Substitutions in a nanobody against a RelE/StbE family toxin

The starting design is a 126-residue nanobody (VHH) modelled against one face of a bacterial addiction module toxin of the RelE/StbE family. All structures and changes in binding described here come from computation, and none has been checked by experiment. Residues are numbered sequentially along each chain, without an antibody numbering scheme.

Target: MLKPIHLRLFEKEVVKAKKRGKDIEKLKEVMKLLTLDGPLPPKNRNHKLKGDYVGYWECHIEPDWLLVYKKTETEIIFARTGSHSDLF

Starting nanobody: QVQLVESGGGLVQAGDSLRLSCAASGRSSSDYSMGWFRQALGKEREFVAVIAFSGLFSYYTDSVKGRFTISRDNAKNTVYLQMNSLKPEDTAVYYCARIVDDYFTARFDASAYSYWGQGTQVTVSS

Co-folded model of the target and the binder:
Amino acid sequence: MLKPIHLRLFEKEVVKAKKRGKDIEKLKEVMKLLTLDGPLPPKNRNHKLKGDYVGYWECHIEPDWLLVYKKTETEIIFARTGSHSDLF
Amino acid sequence: QVQLVESGGGLVQAGDSLRLSCAASGRSSSDYSMGWFRQALGKEREFVAVIAFSGLFSYYTDSVKGRFTISRDNAKNTVYLQMNSLKPEDTAVYYCARIVDDYFTARFDASAYSYWGQGTQVTVSS
């Protein structure tokens, strides 16, 4: 089980998602799977990011609701969440 | 300056409930993750629970999961620990504490917290 870390910006973006009517339990389910260091289902379209986010991964909670994270051997860092246009 | 003041401790019987409060004073107290630790006589301080400054994420030590609930009211700058189904092994001085880091995490040792309250005694008799 990886040690979960939530960046401050991630926490603010979760609050924004909740205010916009998103179901935070969907996000928590994906975060739980990632924290247990298990594979994500294909529907989450998990993949590596490039450029300024080298070393980070992106997956989809919904088609236009992204979760950006980074794993180490012991930790999982939840960095960003939101729509594609809000993040990129 | 940040000051943390715990309240709500007391003597109860096994199976009872208590609600602890941690009132914070000072600027930007809502910007910090907050936690509860406890220290039984002759033991080191141990992590109990932590809540993100957003109030949306919390983590617990395994021995209290399902019985304790951490929550916060940022308008009142107060964090709560609702303790249900209390057991004699929950007997300890309970401390609230504040993380100053730019991130939230579970399973912090006490060295990751920079501000501490004075503690409130919880005693659970069988």

The nanobody's CDR2 lies against the target's helices. Its Phe53 rests on target Arg8, Glu11 and Lys12, its Leu56 on Val14, Val15 and Lys18, and its Phe57 among His6, Phe10, Glu11, Val14, Lys28 and Met31. CDR3 follows the target strand from Lys3 to His6, while Asp31 in CDR1 hydrogen-bonds to target Arg8 through the backbone.

Step 1. A52Q+T105K is predicted to impair binding. In CDR2, Gln52 reaches target His6 and Glu11, where alanine only grazed Glu11. In CDR3, Lys105 still touches target Ile5 but gives up threonine's contact with Lys3 and its hydrogen bond to the Pro4 backbone. A positive charge near target Lys3 may also be unwelcome. The start remains the best design so far.

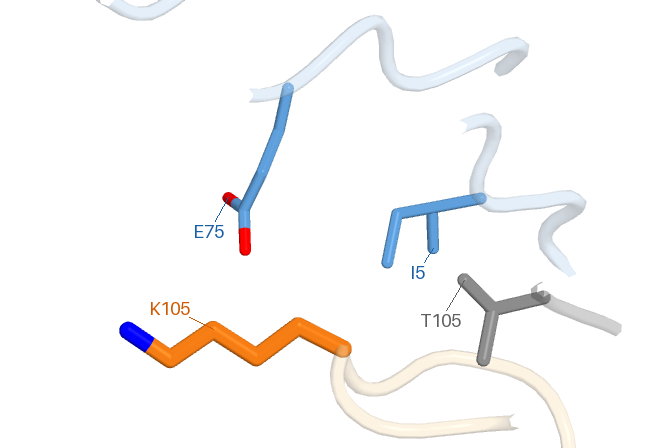
T105K near target Ile5 and Glu75, with the old binder laid onto the new pose, the old side chain gray, the new one orange and target residues blue. These views use one predicted model apiece and draw its polar contacts as dashes; the text follows the consensus of the predictions, so the two can differ.

Step 2. With L56M+F57Y in CDR2, the modelled interaction gets much weaker, and no reliable pose emerges. Methionine is more flexible than leucine, and tyrosine brings a hydroxyl into a largely nonpolar patch of the target helices. Either could be responsible.

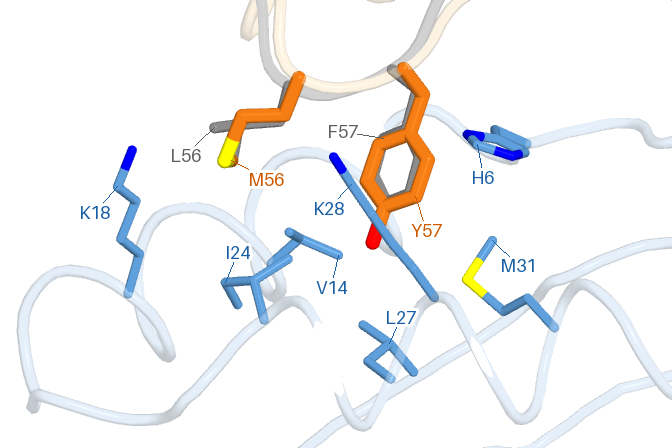
L56M+F57Y among target His6, Val14, Lys18, Lys28 and Met31.

Step 3. F57Y+Y103F+S114D is predicted to bind far worse. The CDR3 substitutions remove a hydroxyl from a ring lying on target Ile5 and add a charge at a position without stable target contact. The complex is too uncertain to read, but Tyr57 is shared with step 2.

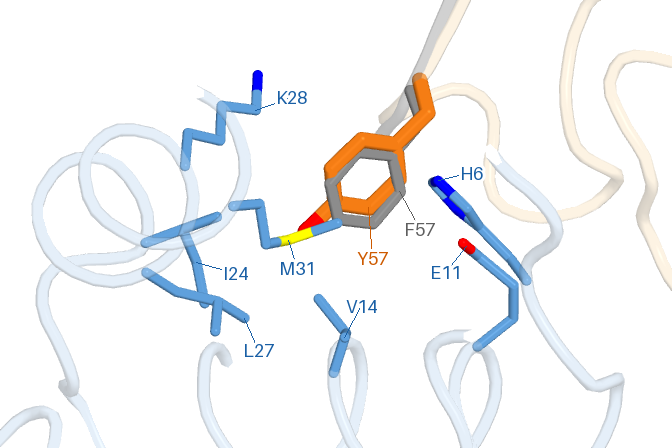
F57Y with target His6, Val14, Leu27 and Met31.

Step 4. For F57S+Y103Q+A106L, predicted affinity is much lower, again without a dependable pose. The nanobody loses two aromatic rings, one from the target helices and one from Ile5, which plausibly strips away nonpolar contact. The effect of Leu106, replacing an alanine near target Lys3 and Pro4, cannot be separated.

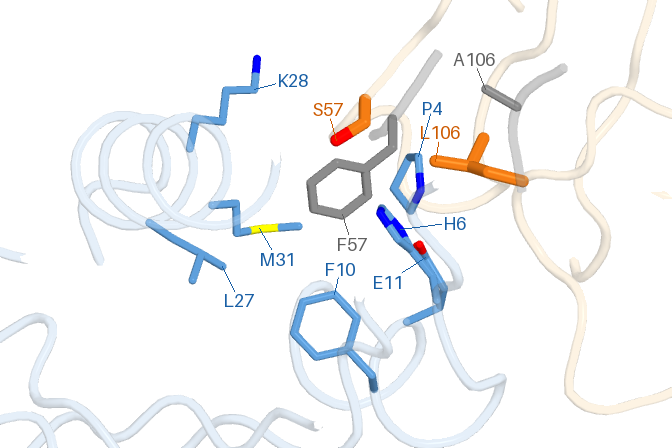
F57S+A106L near target Pro4, His6, Phe10 and Met31.

Step 5. F57Y+Y103H is predicted to impair binding severely. Here there is a pose to inspect: Tyr57 keeps most of phenylalanine's neighbours but loses target Phe10, suggesting that the hydroxyl keeps the ring from seating fully. His103 trades packing on target Ile5 for a backbone hydrogen bond with Arg8.

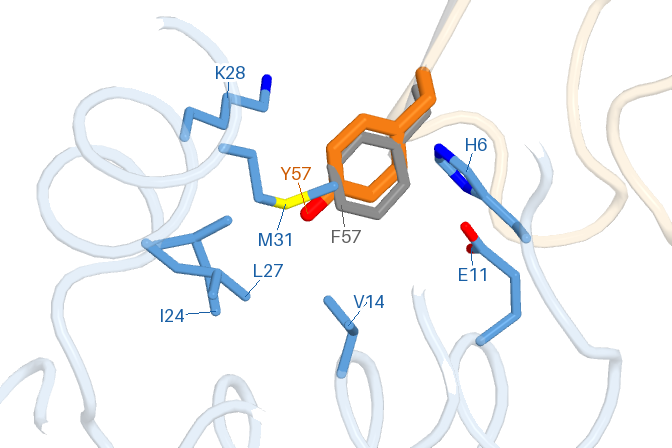
F57Y beside target His6, Glu11, Val14, Lys28 and Met31.

Step 6. A52S+L56I+T105G is predicted to improve binding and becomes the best design so far. Ser52 only brushes target Glu11, and Ile56 keeps leucine's contacts, including the backbone hydrogen bond to target Lys28. Gly105 sheds threonine's contacts, but neighbouring Ala106 now makes a main-chain hydrogen bond with target Pro4. Glycine may let CDR3 settle closer to the strand, though no substitution is isolated. Nanobody Phe53 also gains target Val15, while Ser54 loses its bond to Glu11.

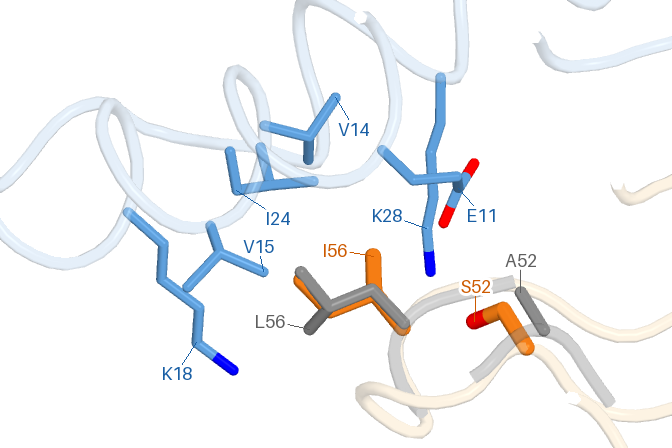
A52S+L56I near target Glu11, Val14, Val15, Lys18 and Lys28.

Step 7. The modelled interaction gets weaker with F53S+G105L, so step 6 stands. Ser53 is too small to cover target Glu11 and Val15 as phenylalanine did. Leu105 reaches target His6, and nanobody Asp31 gains a salt bridge with Arg8, but Ile56 leaves target Val15 and Lys18, and Tyr103 leaves Ile5. The lost packing probably outweighs the gains.

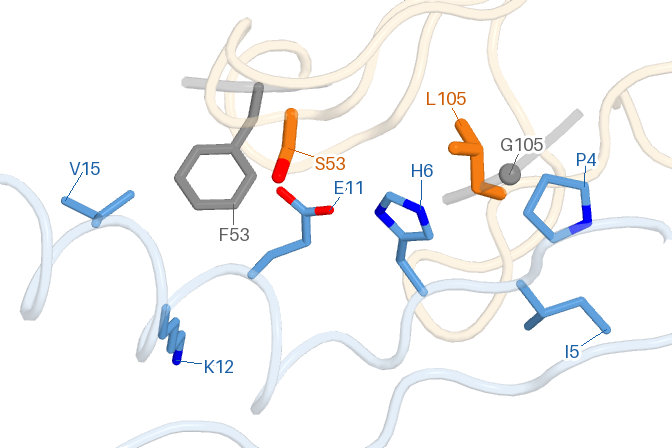
F53S+G105L with target Ile5, His6, Glu11 and Val15.

Step 8. F53W+D102Y is predicted to bind worse and is dropped. Trp53 lies on target Arg8, Glu11 and Lys12 but misses Val15, while Tyr102 in CDR3 hydrogen-bonds to Arg8, which aspartate scarcely reached. Despite further polar contacts, nanobody Phe104 loses its main-chain bond with target His6, and Tyr103 loses Ile5. The larger rings may push CDR3 off the strand.

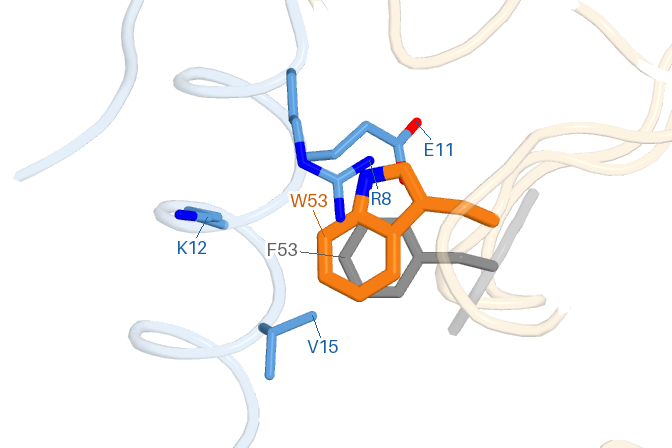
F53W against target Arg8, Glu11, Lys12 and Val15.

Step 9. S52P+D102S+A106F leaves predicted affinity about the same and is not kept. Pro52 sits more closely on target Glu11, and Ser102 stays marginal to Arg8. Phe106 spreads over target Pro4, Ile5 and His6 but lacks alanine's backbone bond. Nanobody Phe53 and Ile56 both lose target Val15, so gains and losses seem to cancel.

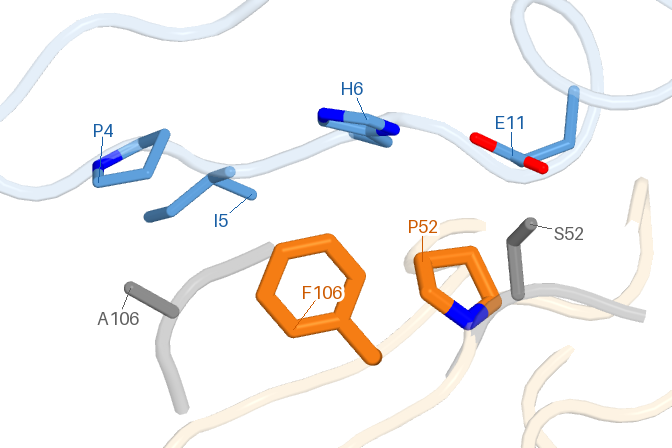
S52P+A106F near target Pro4, Ile5, His6 and Glu11, with the old binder laid onto the new pose.

Step 10. With F53M+Y103R, the modelled interaction is essentially unchanged, and step 6 remains the best design so far. Met53 lies along target Arg8, Glu11 and Lys12, whose aliphatic stems can suit a flexible nonpolar chain. Arg103 exchanges target Ile5 for a backbone bond with Arg8. Nanobody Ser52 and Ser54 gain bonds to target Glu11, perhaps offsetting Phe104's loss of His6.

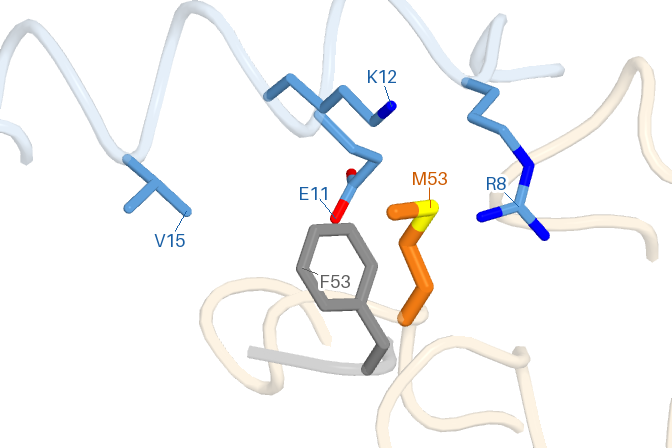
F53M beside target Arg8, Glu11, Lys12 and Val15.

Step 11. F53K+F57P is predicted to bind much worse, and the nanobody cannot be placed reliably. Lysine brings a positive charge near target Arg8 and Lys12. Proline removes the ring from the helical patch and constrains the CDR2 backbone. Both are plausible liabilities.

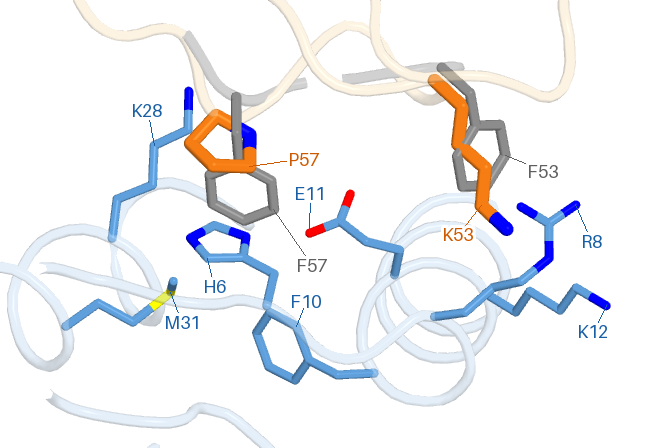
F53K+F57P near target Arg8, Phe10, Lys12 and Met31, with the variant laid onto the earlier design's pose.

Step 12. Predicted affinity is higher with Y103E+F108S, the new best design so far. Glu103 leaves target Ile5 and bonds to the Arg8 backbone, while nanobody Phe104 takes over Ile5 and gives up its bond with His6, as though CDR3 slides along the strand. Histidine and arginine at 103 made the same Arg8 bond, so that alone cannot explain the gain. An acid may better suit this basic surface. Ser108, just grazing target Lys3, replaces a ring that no longer had a steady partner. In CDR1, Tyr32 gains target Arg8 and Ser33 bonds to Glu11.

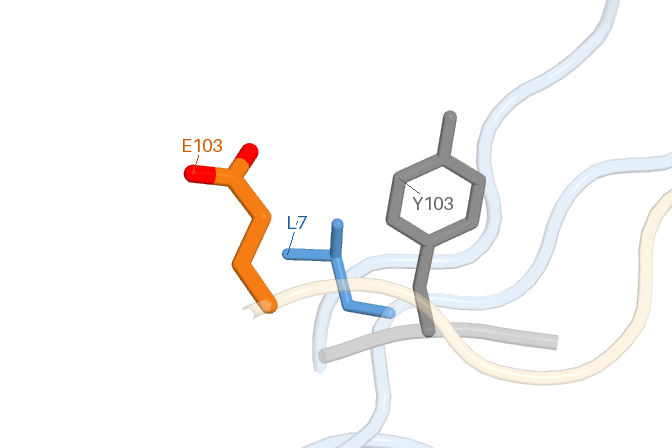
Y103E near target Leu7, with the old binder laid onto the new pose.

Step 13. D31N+F57R is predicted to impair binding sharply, leaving no trustworthy pose. Asn31 removes a negative charge near target Arg8. Arg57 puts a positive one where phenylalanine met target Phe10, Val14 and Met31, close to Lys28, which seems the greater mismatch.

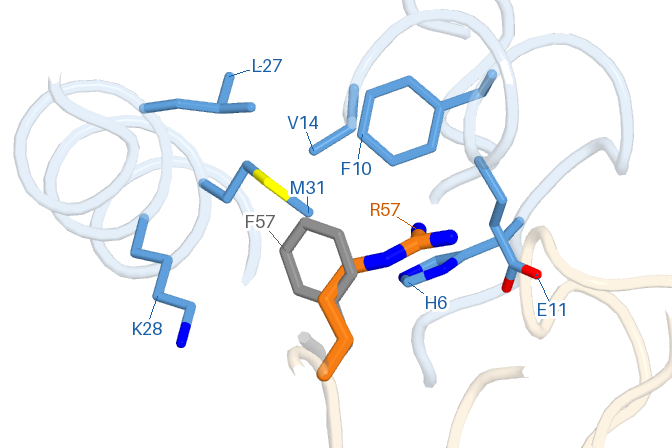
F57R among target Phe10, Val14, Lys28 and Met31, with the variant laid onto the earlier design's pose.

Step 14. The modelled interaction gets far weaker with F57Y+D101T+S108G, and the pose is unresolved. The two CDR3 positions had only glancing contact with target Arg8 and Lys3. Suspicion therefore falls on Tyr57, which has now accompanied a large loss with several different partners.

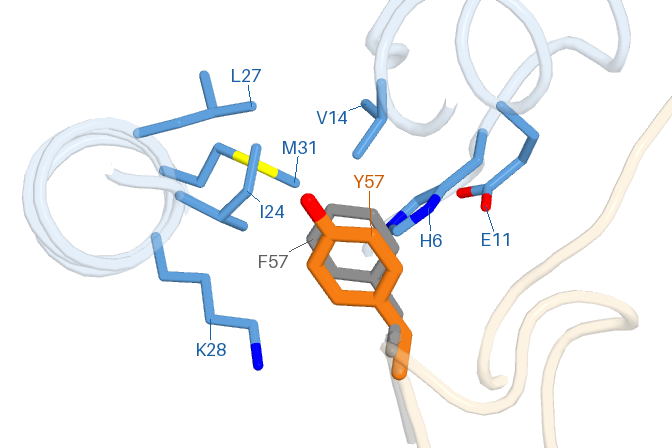
F57Y near target His6, Val14, Ile24, Leu27 and Met31.

Step 15. V100T+A106L is predicted to bind better and is carried forward. Position 100 in CDR3 has no stable target contact before or after. Ala106 has by now moved to target His6, and leucine keeps both the packing and the main-chain bond there, though it loses a backbone bond to Glu11. Its larger side chain may cover His6 more fully, and its presence in step 4 was evidently no guide to this setting. Nanobody Asp109 gains a salt bridge with target Lys3 but also approaches the like-charged Glu75. The contacts only partly explain the gain.

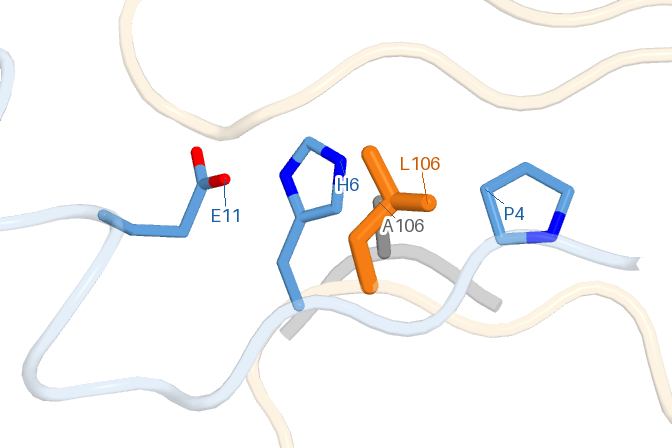
A106L beside target Pro4, His6 and Glu11.

Step 16. For I56N+F57L, predicted affinity is far lower, with no credible pose. Asn56 puts a polar amide where isoleucine met target Val14. Leu57 is nonpolar but may be too small to bridge target His6, Phe10 and Met31 as the ring did.

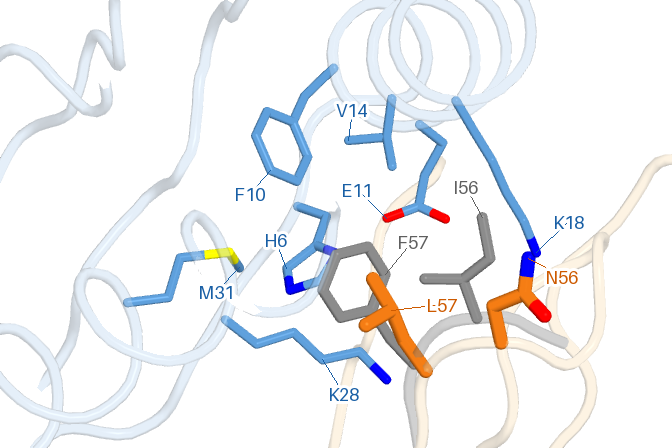
I56N+F57L near target His6, Phe10, Val14 and Met31, with the variant laid onto the earlier design's pose.

The best design overall comes from step 15 and carries A52S+L56I+V100T+Y103E+T105G+A106L+F108S. It has a confidently modelled interface and is predicted to bind far better than the start.

Final nanobody: QVQLVESGGGLVQAGDSLRLSCAASGRSSSDYSMGWFRQALGKEREFVAVISFSGIFSYYTDSVKGRFTISRDNAKNTVYLQMNSLKPEDTAVYYCARITDDEFGLRSDASAYSYWGQGTQVTVSS

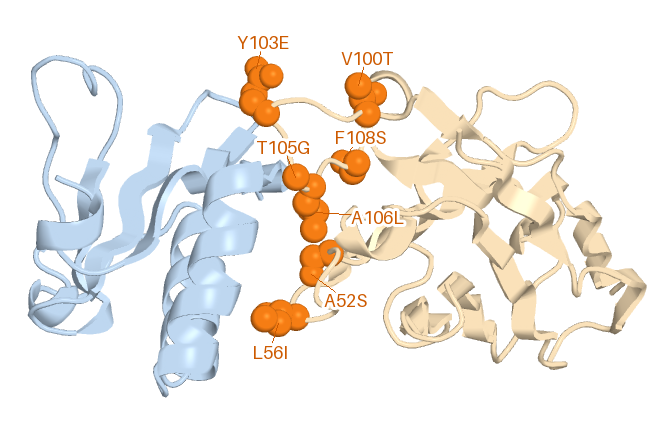
The whole final complex, with the target pale blue, the binder pale orange and side chains that differ from the start as orange spheres.

On the target's helices, the predictions favor nonpolar side chains from CDR2. Above all they favor Phe57 against target His6, Phe10, Val14, Lys28 and Met31: every variant replacing it fares far worse, even with tyrosine, although it is never changed alone. Beside it, Ile56 covers target Val14, Phe53 covers Glu11 and Val15, and Tyr59 holds Pro4 and His6. Methionine appears tolerable at 53, whereas variants with serine, tryptophan or lysine do worse.

Along the target's strand, the predictions favor main-chain pairing by CDR3, with Glu103 bonded to target Arg8 and both Gly105 and Leu106 to His6. Nonpolar cover comes from Phe104 on target Ile5 and Leu7 and from Leu106 on His6, while Asp109 pairs with Lys3. They argue against bulk at nanobody position 105, polar groups at 56 or 57, and extra side-chain contacts gained at the expense of backbone pairing.